# Fitting an antibody Fv to a Rhodoferax thioredoxin

This site poses a problem of mixed chemistry. On thioredoxin from Rhodoferax, a cluster of carboxylates lies near an exposed tryptophan, an arginine and loops with accessible backbone. A binder has to cover the nonpolar surface while compensating the polar groups it takes away from water.

The target sequence is: MPQAIKSIVNSPSLWVACLCADWCGSCRDYQERFEQVGRSFPGAEFVWIDIEDQADLVDPIEVDNFPTLLVLVDQQVRFFGSITPQTETLQRLVQAQLESTAPSTPANPALTALAQRLLAQQA

The starting Fv is: VH: QVQLQQSGAEVMKPGASVKISCKGTGYTSKYQLIEWVKQRPGHGLERIGEIELNWGYRNYNEKFRGKATFTADKSSKTAYMQLSSLTSEDSAVYYCARRDFKSGGLEYWGQGTSVTVSS VL: DVLMTQTPLSLPVSLGDQASISCRSSQSVLSKSGKNYLEWYLQKPGQSPKLLIYKASNRASGVPDRFSGSGSGTDFTLKISRVEAEDLGVYYCFQMAQLPDTFGGGTKLEIK

The two are predicted to dock like this:
Amino acid sequence: MPQAIKSIVNSPSLWVACLCADWCGSCRDYQERFEQVGRSFPGAEFVWIDIEDQADLVDPIEVDNFPTLLVLVDQQVRFFGSITPQTETLQRLVQAQLESTAPSTPANPALTALAQRLLAQQA
Amino acid sequence: QVQLQQSGAEVMKPGASVKISCKGTGYTSKYQLIEWVKQRPGHGLERIGEIELNWGYRNYNEKFRGKATFTADKSSKTAYMQLSSLTSEDSAVYYCARRDFKSGGLEYWGQGTSVTVSS
Amino acid sequence: DVLMTQTPLSLPVSLGDQASISCRSSQSVLSKSGKNYLEWYLQKPGQSPKLLIYKASNRASGVPDRFSGSGSGTDFTLKISRVEAEDLGVYYCFQMAQLPDTFGGGTKLEIK
């Protein structure tokens, strides 16, 4: 438990995780663009997750399309869904989260659990 | 059970265009990235590229850019490949295929569409 | 492009023999996650290819345990411990670590 507690305490307020698979051509094509957008938002944590390497992290959430984003603000799920693999789409989505003052819609328990596992693992 | 059904054989003249369809059924996930593969006699298998049916993402092997064009119809779960400016080198069997979401391998293949270009 | 070289081009065998097919890539097929994205397919005459092995060594669903894949990086081997008549056809390796994804030239497994 101490490692999980330490990881949570050190997390940034905005997290953008991309769930993908290395065997997917669109994922391989997109990863560089995802990382480049991340460099434009240095206050946010951009994380690339291979769903096969990190199946423990992702299960039991069904990822049924690629790329799929999970966006957290203040440790709460703000977005979970597939997006087009385009730089502009990601930029608009991230900028909207930085500018939003609206409270998040509550996520289902499985997504909340995924968010907590991600925060514990990465921090 | 995932199945991919391709359109029937085509006999074409040089310079024409042909459009091959690949309809998927039995999907258990929304992942719909269809890959296209060419097989000429004596030349083995050659990947042409891929299309994602939901957003229209497309990636082509550079040697087929301008030869092959991918489109899709989301409502019918059908991918299309058009081959333009046909030559005898385009005579081949063309397969569509889809990766299994768990293994990541091409576990689902269409039956193939034979294209014959003759003058 | 990553060139995939298979040897031999033709492999005559007797039923019950062990068969071994080699695939060598011009560049490593290790993905960014450290997995060997190397697949093996069998194509029987008049049929579509069938997946045998994914990620170098994992058997696809329904593939008999007489098929095994091994290797890492640039050198890969498919072994068939006891060849049966249903195993005859052309075997292809396929890399999907680097775009464009590329097939090997094929190895025909045939009866002596």
């Amino acid at each position: 438990m101490p490692q999980a507690i330490k990881s949570i305490v050190n997390s940034p307020s905005l997290w953008v995780a991309c769930l993908c698979a290395d065997w997917c051509g669109s994922c391989r094509d997109y990863q560089e663009r995802f990382e480049q957008v991340g460099r434009s938002f240095p206050g946010a944590e951009f994380v690339w997750i291979d769903i096969e390497d990190q199946a423990d992290l992702v299960d039991p959430i069904e990822v049924d399309n690629f790329p799929t984003l999970l966006v957290l603000v203040d440790q709460q799920v703000r977005f979970f869904g597939s997006i087009t693999p385009q730089t502009e789409t990601l930029q608009r989505l991230v900028q909207a989260q930085l500018e939003s003052t609206a409270p998040s819609t509550p996520a289902n328990p499985a997504l909340t659990a995924l968010a907590q596992r991600l925060l514990a693992q990465q921090a | 059970q995932v199945q991919l059904q391709q359109s029937g054989a085509e006999v074409m003249k040089p310079g024409a265009s042909v459009k091959i369809s690949c309809k998927g059924t039995g999907y258990t996930s929304k992942y719909q990235l269809i890959e296209w593969v060419k097989q000429r006699p004596g030349h083995g298998l050659e990947r042409i590229g891929e299309i994602e049916l939901n957003w229209g993402y497309r990636n082509y092997n550079e040697k087929f850019r301008g030869k092959a064009t991918f489109t899709a119809d989301k409502s019918s779960k059908t991918a299309y490949m058009q081959l333009s400016s046909l030559t005898s080198e385009d005579s081949a069997v063309y397969y569509c295929a889809r990766r299994d979401f768990k293994s990541g391998g091409l576990e689902y293949w269409g039956q193939g569409t034979s294209v014959t270009v003759s003058s | 492009d990553v060139l995939m070289t298979q040897t031999p081009l033709s492999l005559p065998v007797s039923l019950g023999d062990q068969a071994s097919i080699s695939c060598r890539s011009s560049q490593s097929v290790l993905s960014k996650s450290g997995k060997n994205y190397l697949e093996w397919y069998l194509q029987k005459p008049g049929q579509s290819p069938k997946l045998l092995i994914y990620k170098a060594s994992n058997r696809a669903s329904g593939v008999p345990d007489r098929f095994s894949g091994s290797g890492s990086g640039t050198d890969f081997t498919l072994k068939i411990s006891r060849v049966e008549a249903e195993d005859l056809g052309v075997y292809y390796c396929f890399q999907m670590a680097q775009l464009p994804d590329t097939f090997g030239g094929g190895t025909k497994l045939e009866i002596k």

Every structure and binding effect here comes from computation, and none from measurement. Numbering runs sequentially along each chain, with no antibody scheme applied. Binder residues are labelled heavy or light, and each step is compared with the incumbent, the best design so far.

At the start, heavy Tyr31, Arg99 and Phe101 gather around target Trp23, while heavy Trp55 covers target Ser82 through Pro85. Light Lys35 and Lys55 face the acidic cluster, and light Asp101 pairs with target Arg28.

## Step 1: heavy S29T, light K35R and light M96L

Together, these mutations give a predicted improvement and form the new incumbent. In CDR-H1, heavy Thr29 packs against target Asp64, which serine only grazed. In CDR-L1, light Lys35 formed salt bridges with target Glu52 and Asp53; arginine keeps the Asp53 bridge and hydrogen-bonds to the Glu52 backbone. In CDR-L3, light Leu96 preserves methionine's packing on target Trp23 and its backbone hydrogen bond to Arg28.

Heavy Tyr31 and Phe101 lose contact with target Phe66 and Ile51, respectively. A broad guanidinium group plausibly suits the acidic cluster, but the gain cannot be assigned to any one mutation.

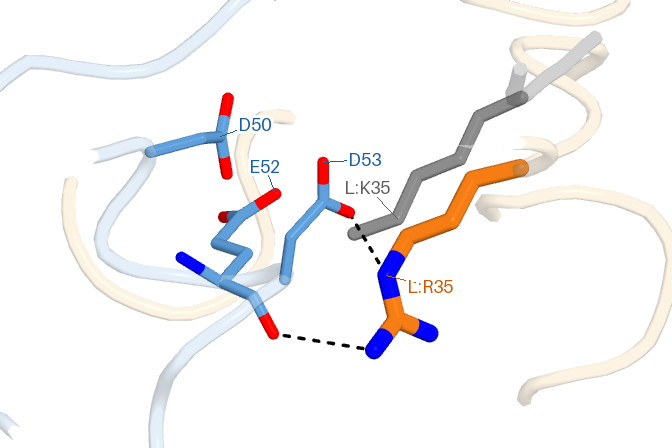
Light K35R beside target Asp50, Glu52 and Asp53, with the old side chain gray, the new one orange and target residues blue. These views use one predicted model apiece and draw its polar contacts as dashes; only those that persist from model to model count as bonds in the text.

## Step 2: heavy Y57T

Heavy Y57T leaves the predicted interaction about as strong as before, and the incumbent stays. The CDR-H2 tyrosine rests on target Ser26 and Asp29, whereas threonine only brushes Ser26 and Pro85. Meanwhile, heavy Trp55 gains a hydrogen bond to the backbone of target Phe66. Either that offsets the lost packing or the ring contributes little.

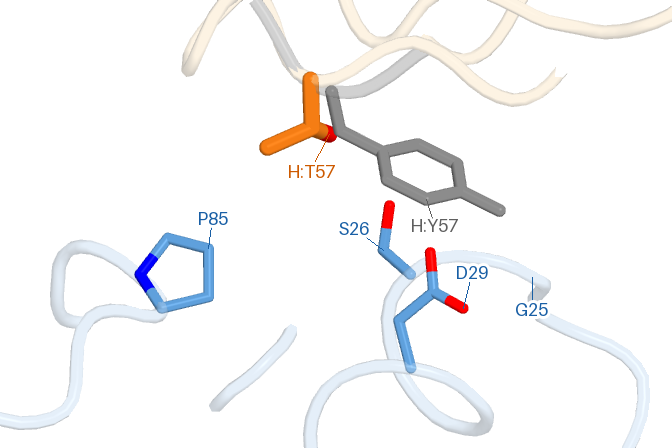
Heavy Y57T with target Gly25, Ser26, Asp29 and Pro85.

## Step 3: light L99Y

Light L99Y strengthens the modelled association and is carried forward. Leucine at this CDR-L3 position scarcely reaches target Arg28, but tyrosine packs against it. An aromatic face is a good partner for arginine's aliphatic stem and flat, charged head, which probably accounts for the gain.

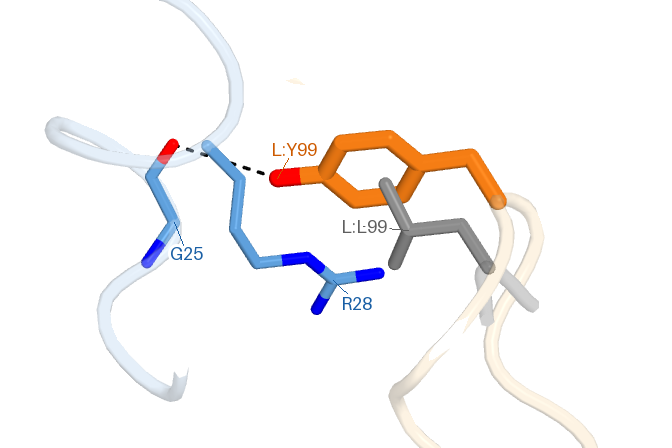
Light L99Y with target Gly25 and Arg28.

## Step 4: heavy G104K

With heavy G104K, the complex is predicted to be far looser, and the mutation is dropped. The CDR-H3 glycine lies at the edge of target Trp23. Lysine reaches target Glu52 but packs there without forming a salt bridge.

Some contacts appear elsewhere, including a hydrogen bond from heavy Trp55 to the target Phe66 backbone, while heavy Lys30 loses its packing on target Asp64 and light Tyr37 on Trp23. The loop may need glycine's small size or backbone freedom.

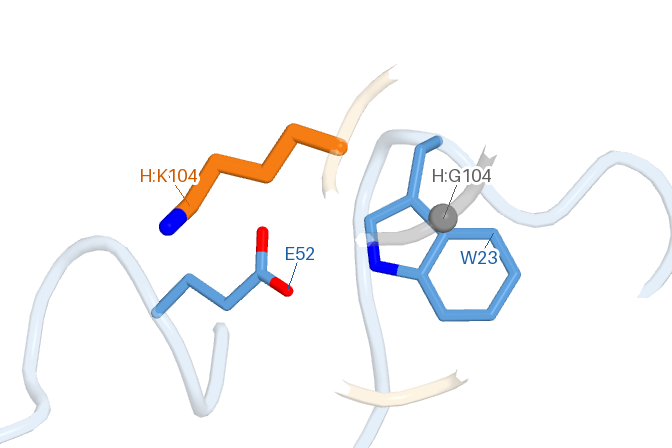
Heavy G104K with target Trp23 and Glu52.

## Step 5: light R35F

Light R35F is a large predicted setback, so arginine stays. Phenylalanine still packs on target Glu52 and Asp53, but the salt bridge to Asp53 and the hydrogen bond to the Glu52 backbone are gone. The likely cost is that the ring shields carboxylates from water while offering neither a countercharge nor a donor.

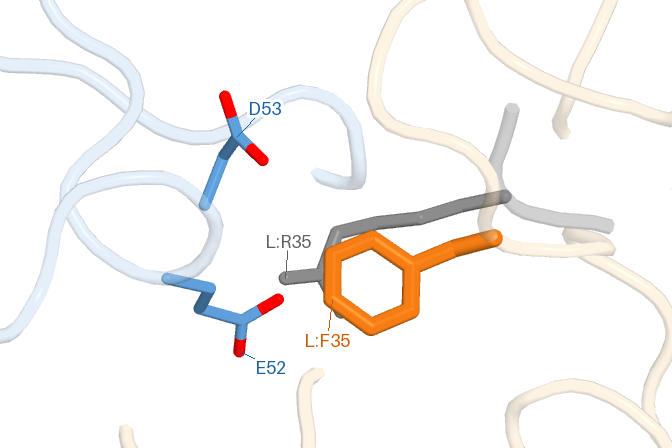
Light R35F with target Glu52 and Asp53.

## Step 6: heavy G105A

Heavy G105A makes the computed interaction stronger and joins the incumbent. Neither residue at this CDR-H3 position holds a steady contact with the target, although light Arg35 gains a salt bridge to target Glu52. Alanine restricts the backbone and may steady the loop in a useful conformation, but the contacts do not establish that.

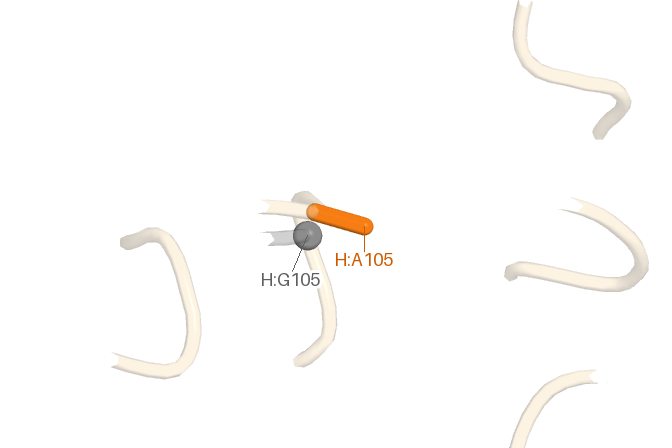
Heavy G105A, with no target residue near enough to be drawn.

## Step 7: heavy R99K

Heavy R99K weakens the predicted association and is not kept. Both side chains pack on target Trp23 from CDR-H3, and lysine adds a hydrogen bond to its backbone. Heavy Tyr31 also gains contacts with target Cys24, Ser26 and Phe66.

However, heavy Phe101 and light Leu96 both lose their packing on Trp23. Arginine may help organize the enclosure around the indole in a way that charge alone cannot.

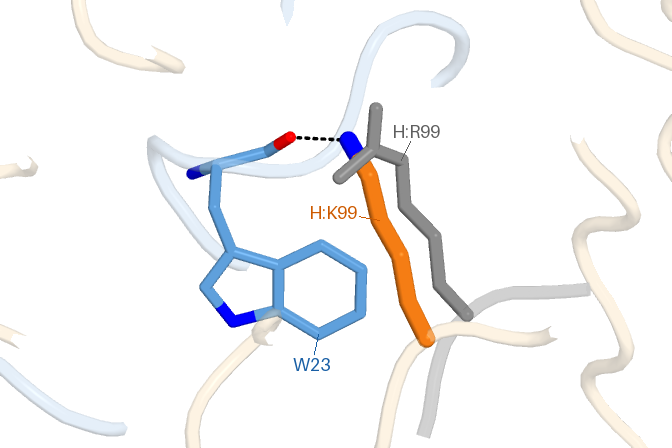
Heavy R99K with target Trp23.

## Step 8: heavy R99K, heavy S103Y and light S33N

The complex bearing these mutations is expected to be much looser, and the incumbent stands. Heavy Lys99 still packs on target Trp23. In CDR-H3, heavy Ser103 grazes target Glu52, and the larger tyrosine makes only glancing contact with Glu52 and Trp23. In CDR-L1, light Asn33 hydrogen-bonds to target Asp53, whereas serine bonded to Asp22.

Light Leu96 loses its hold on target Trp23 and Arg28, and heavy Tyr57 loses a hydrogen bond to the Gly25 backbone. R99K is unfavorable alone, but this step cannot apportion the further damage.

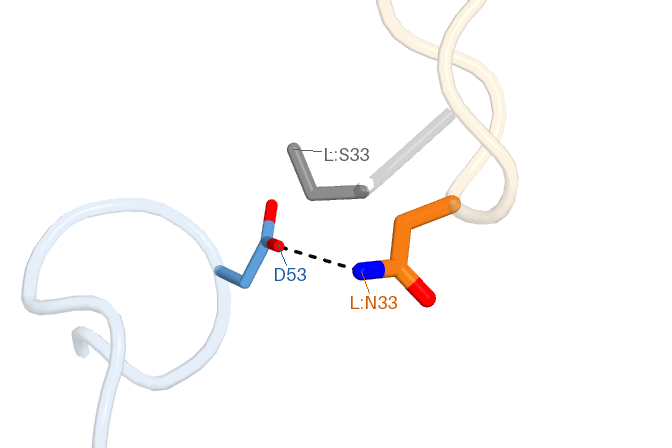
Light S33N near target Asp53, with the old binder laid onto the new pose.

## Step 9: light S33N

On its own, light S33N is a neutral change in the prediction, so serine remains. Asparagine reproduces the hydrogen bond to target Asp22 and the packing on Asp53, suggesting that either small donor will serve. The extra loss in step 8 therefore more likely reflects heavy S103Y or an interplay among the mutations.

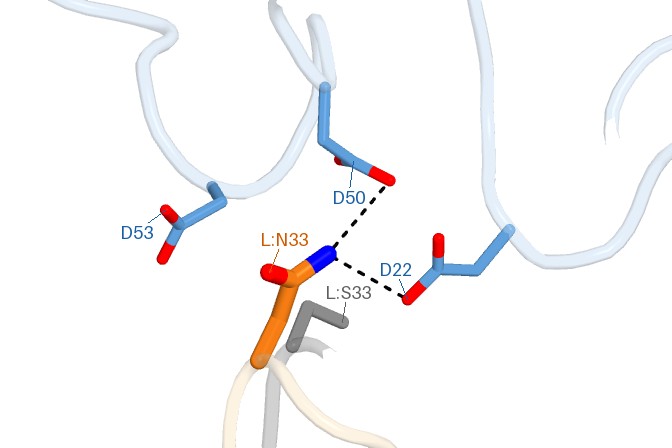
Light S33N with target Asp22, Asp50 and Asp53.

## Step 10: light A60F

Light A60F makes the modelled interaction weaker and is discarded. This CDR-L2 position has no steady target contact with either side chain, so the contacts offer no explanation. The bulky ring may disturb the local structure of the light chain.

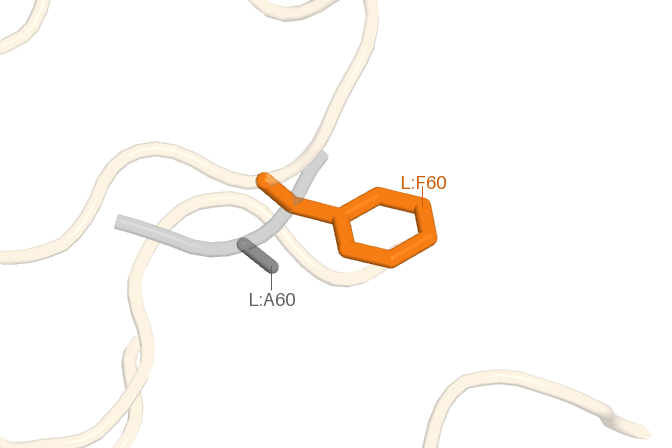
Light A60F, with no target residue within drawing range.

## Step 11: heavy Y57F, light R35T and light Y99E

This combination greatly weakens the predicted association and is rejected. The complex cannot be placed reliably, so only the old contacts can be described. Heavy Tyr57 and light Tyr99 both hydrogen-bond to the target Gly25 backbone, the former packing from Gly25 to Asp29 and the latter on Arg28. Light Arg35 forms salt bridges with target Asp50, Glu52 and Asp53.

The mutations remove a hydroxyl, a positive charge and an aromatic face at once. Step 5 makes the lost arginine a reasonable suspect, though its share is not isolated.

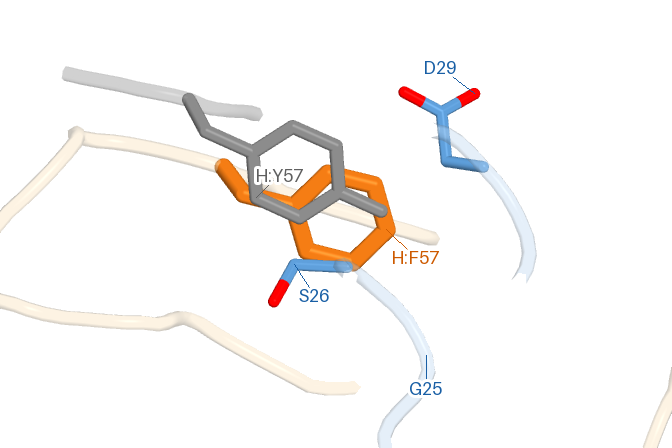
Heavy Y57F with target Gly25, Ser26 and Asp29.

## Step 12: heavy L106M

With heavy L106M, the complex is likely looser, and leucine is retained. Neither side chain makes steady target contact from this CDR-H3 position. Heavy Tyr31 gains contacts with target Cys24 and Ser26, but heavy Phe101 loses Asn65 and light Arg35 loses its bridge to Glu52. Branched leucine may support the loop better than flexible methionine.

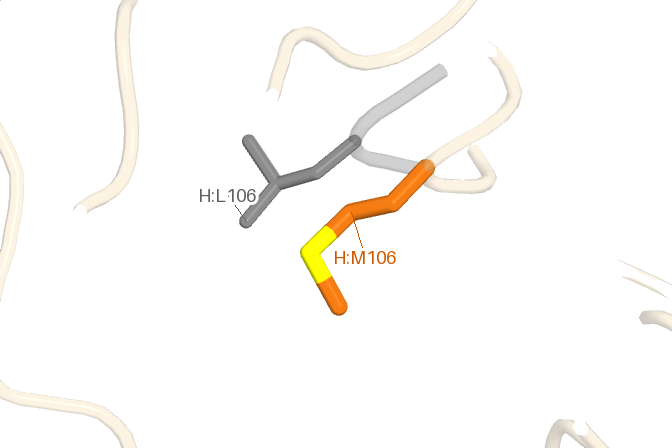
Heavy L106M, with no target residue close enough to show.

## Step 13: heavy F101Y

Heavy F101Y amounts to a major predicted setback and is not adopted. The CDR-H3 phenylalanine packs on target Trp23 and on Val63 through Phe66. Tyrosine keeps most of this, trades Asn65 for Ile51 and hydrogen-bonds to the Val63 backbone.

Those contacts do not account for so large a loss. Possibly, burying the hydroxyl in this rather hydrophobic patch costs more than its bond repays, or shifts the ring from its best seat.

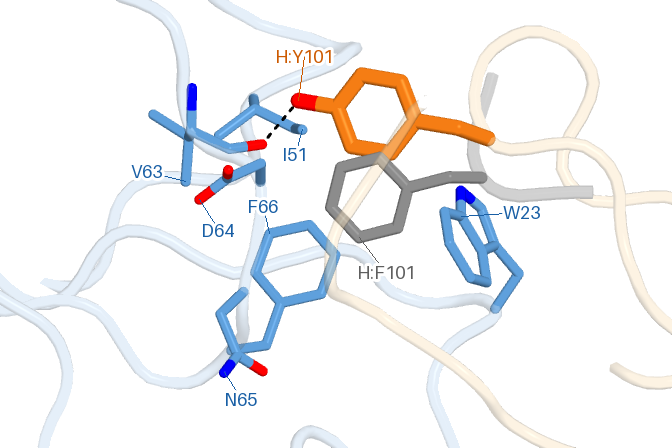
Heavy F101Y among target Trp23, Ile51, Val63, Asp64, Asn65 and Phe66.

## Step 14: light D101L

Light D101L makes the predicted interaction stronger and becomes part of the incumbent. The CDR-L3 aspartate forms a salt bridge with target Arg28, while leucine has no steady target contact. In exchange, the backbone of light Ala97 hydrogen-bonds to Arg28, and light Tyr37 gains hydrogen bonds to target Asp22 and the Trp23 backbone. Releasing the ion pair may let the light chain settle into a better polar network.

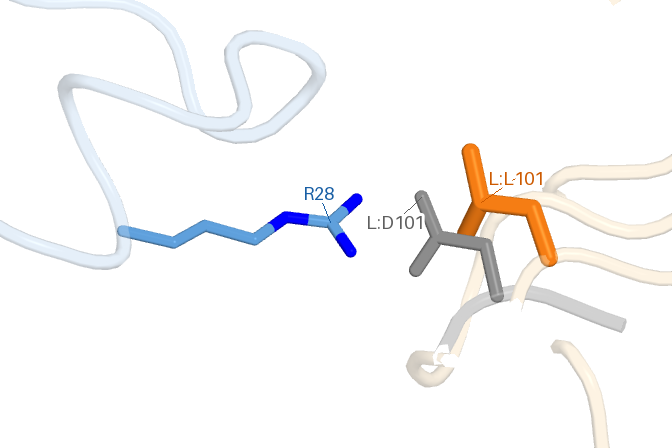
Light D101L with target Arg28.

## The final design

The best design overall carries heavy S29T and G105A with light K35R, M96L, L99Y and D101L. It is predicted to bind far better than the start, with a confidently modelled interface.

Its sequences are: VH: QVQLQQSGAEVMKPGASVKISCKGTGYTTKYQLIEWVKQRPGHGLERIGEIELNWGYRNYNEKFRGKATFTADKSSKTAYMQLSSLTSEDSAVYYCARRDFKSGALEYWGQGTSVTVSS VL: DVLMTQTPLSLPVSLGDQASISCRSSQSVLSKSGRNYLEWYLQKPGQSPKLLIYKASNRASGVPDRFSGSGSGTDFTLKISRVEAEDLGVYYCFQLAQYPLTFGGGTKLEIK

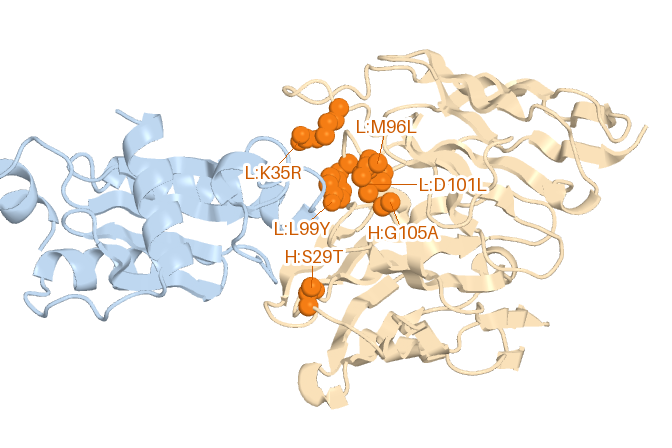
The whole final complex, with the target pale blue, the binder pale orange and side chains that differ from the start as orange spheres.

## What this target wants

The predictions favor a cationic donor at light 35, with arginine spanning target Asp50, Glu52 and Asp53, supported by light Lys55 and a small donor at light 33. Around target Trp23 they favor arginine at heavy 99, flanked by heavy Tyr31 and light Tyr37. Target Val63 through Phe66 is best served by phenylalanine at heavy 101, with CDR-H1 bonding to the Asp64 backbone and heavy Trp55 covering Ile83 through Pro85. For target Arg28, they favor tyrosine at light 99 and backbone bonds from light 96 and 97, with leucine preferred to aspartate at light 101.

Heavy 57 tolerates a smaller side chain, while CDR-H3 fares best with Gly104, Ala105 and Leu106. The predictions argue against an uncharged ring at light 35, a hydroxyl on heavy 101, lysine at heavy 99 or 104, and bulk at light 60. An added hydrogen bond or salt bridge should be weighed against what it disturbs nearby.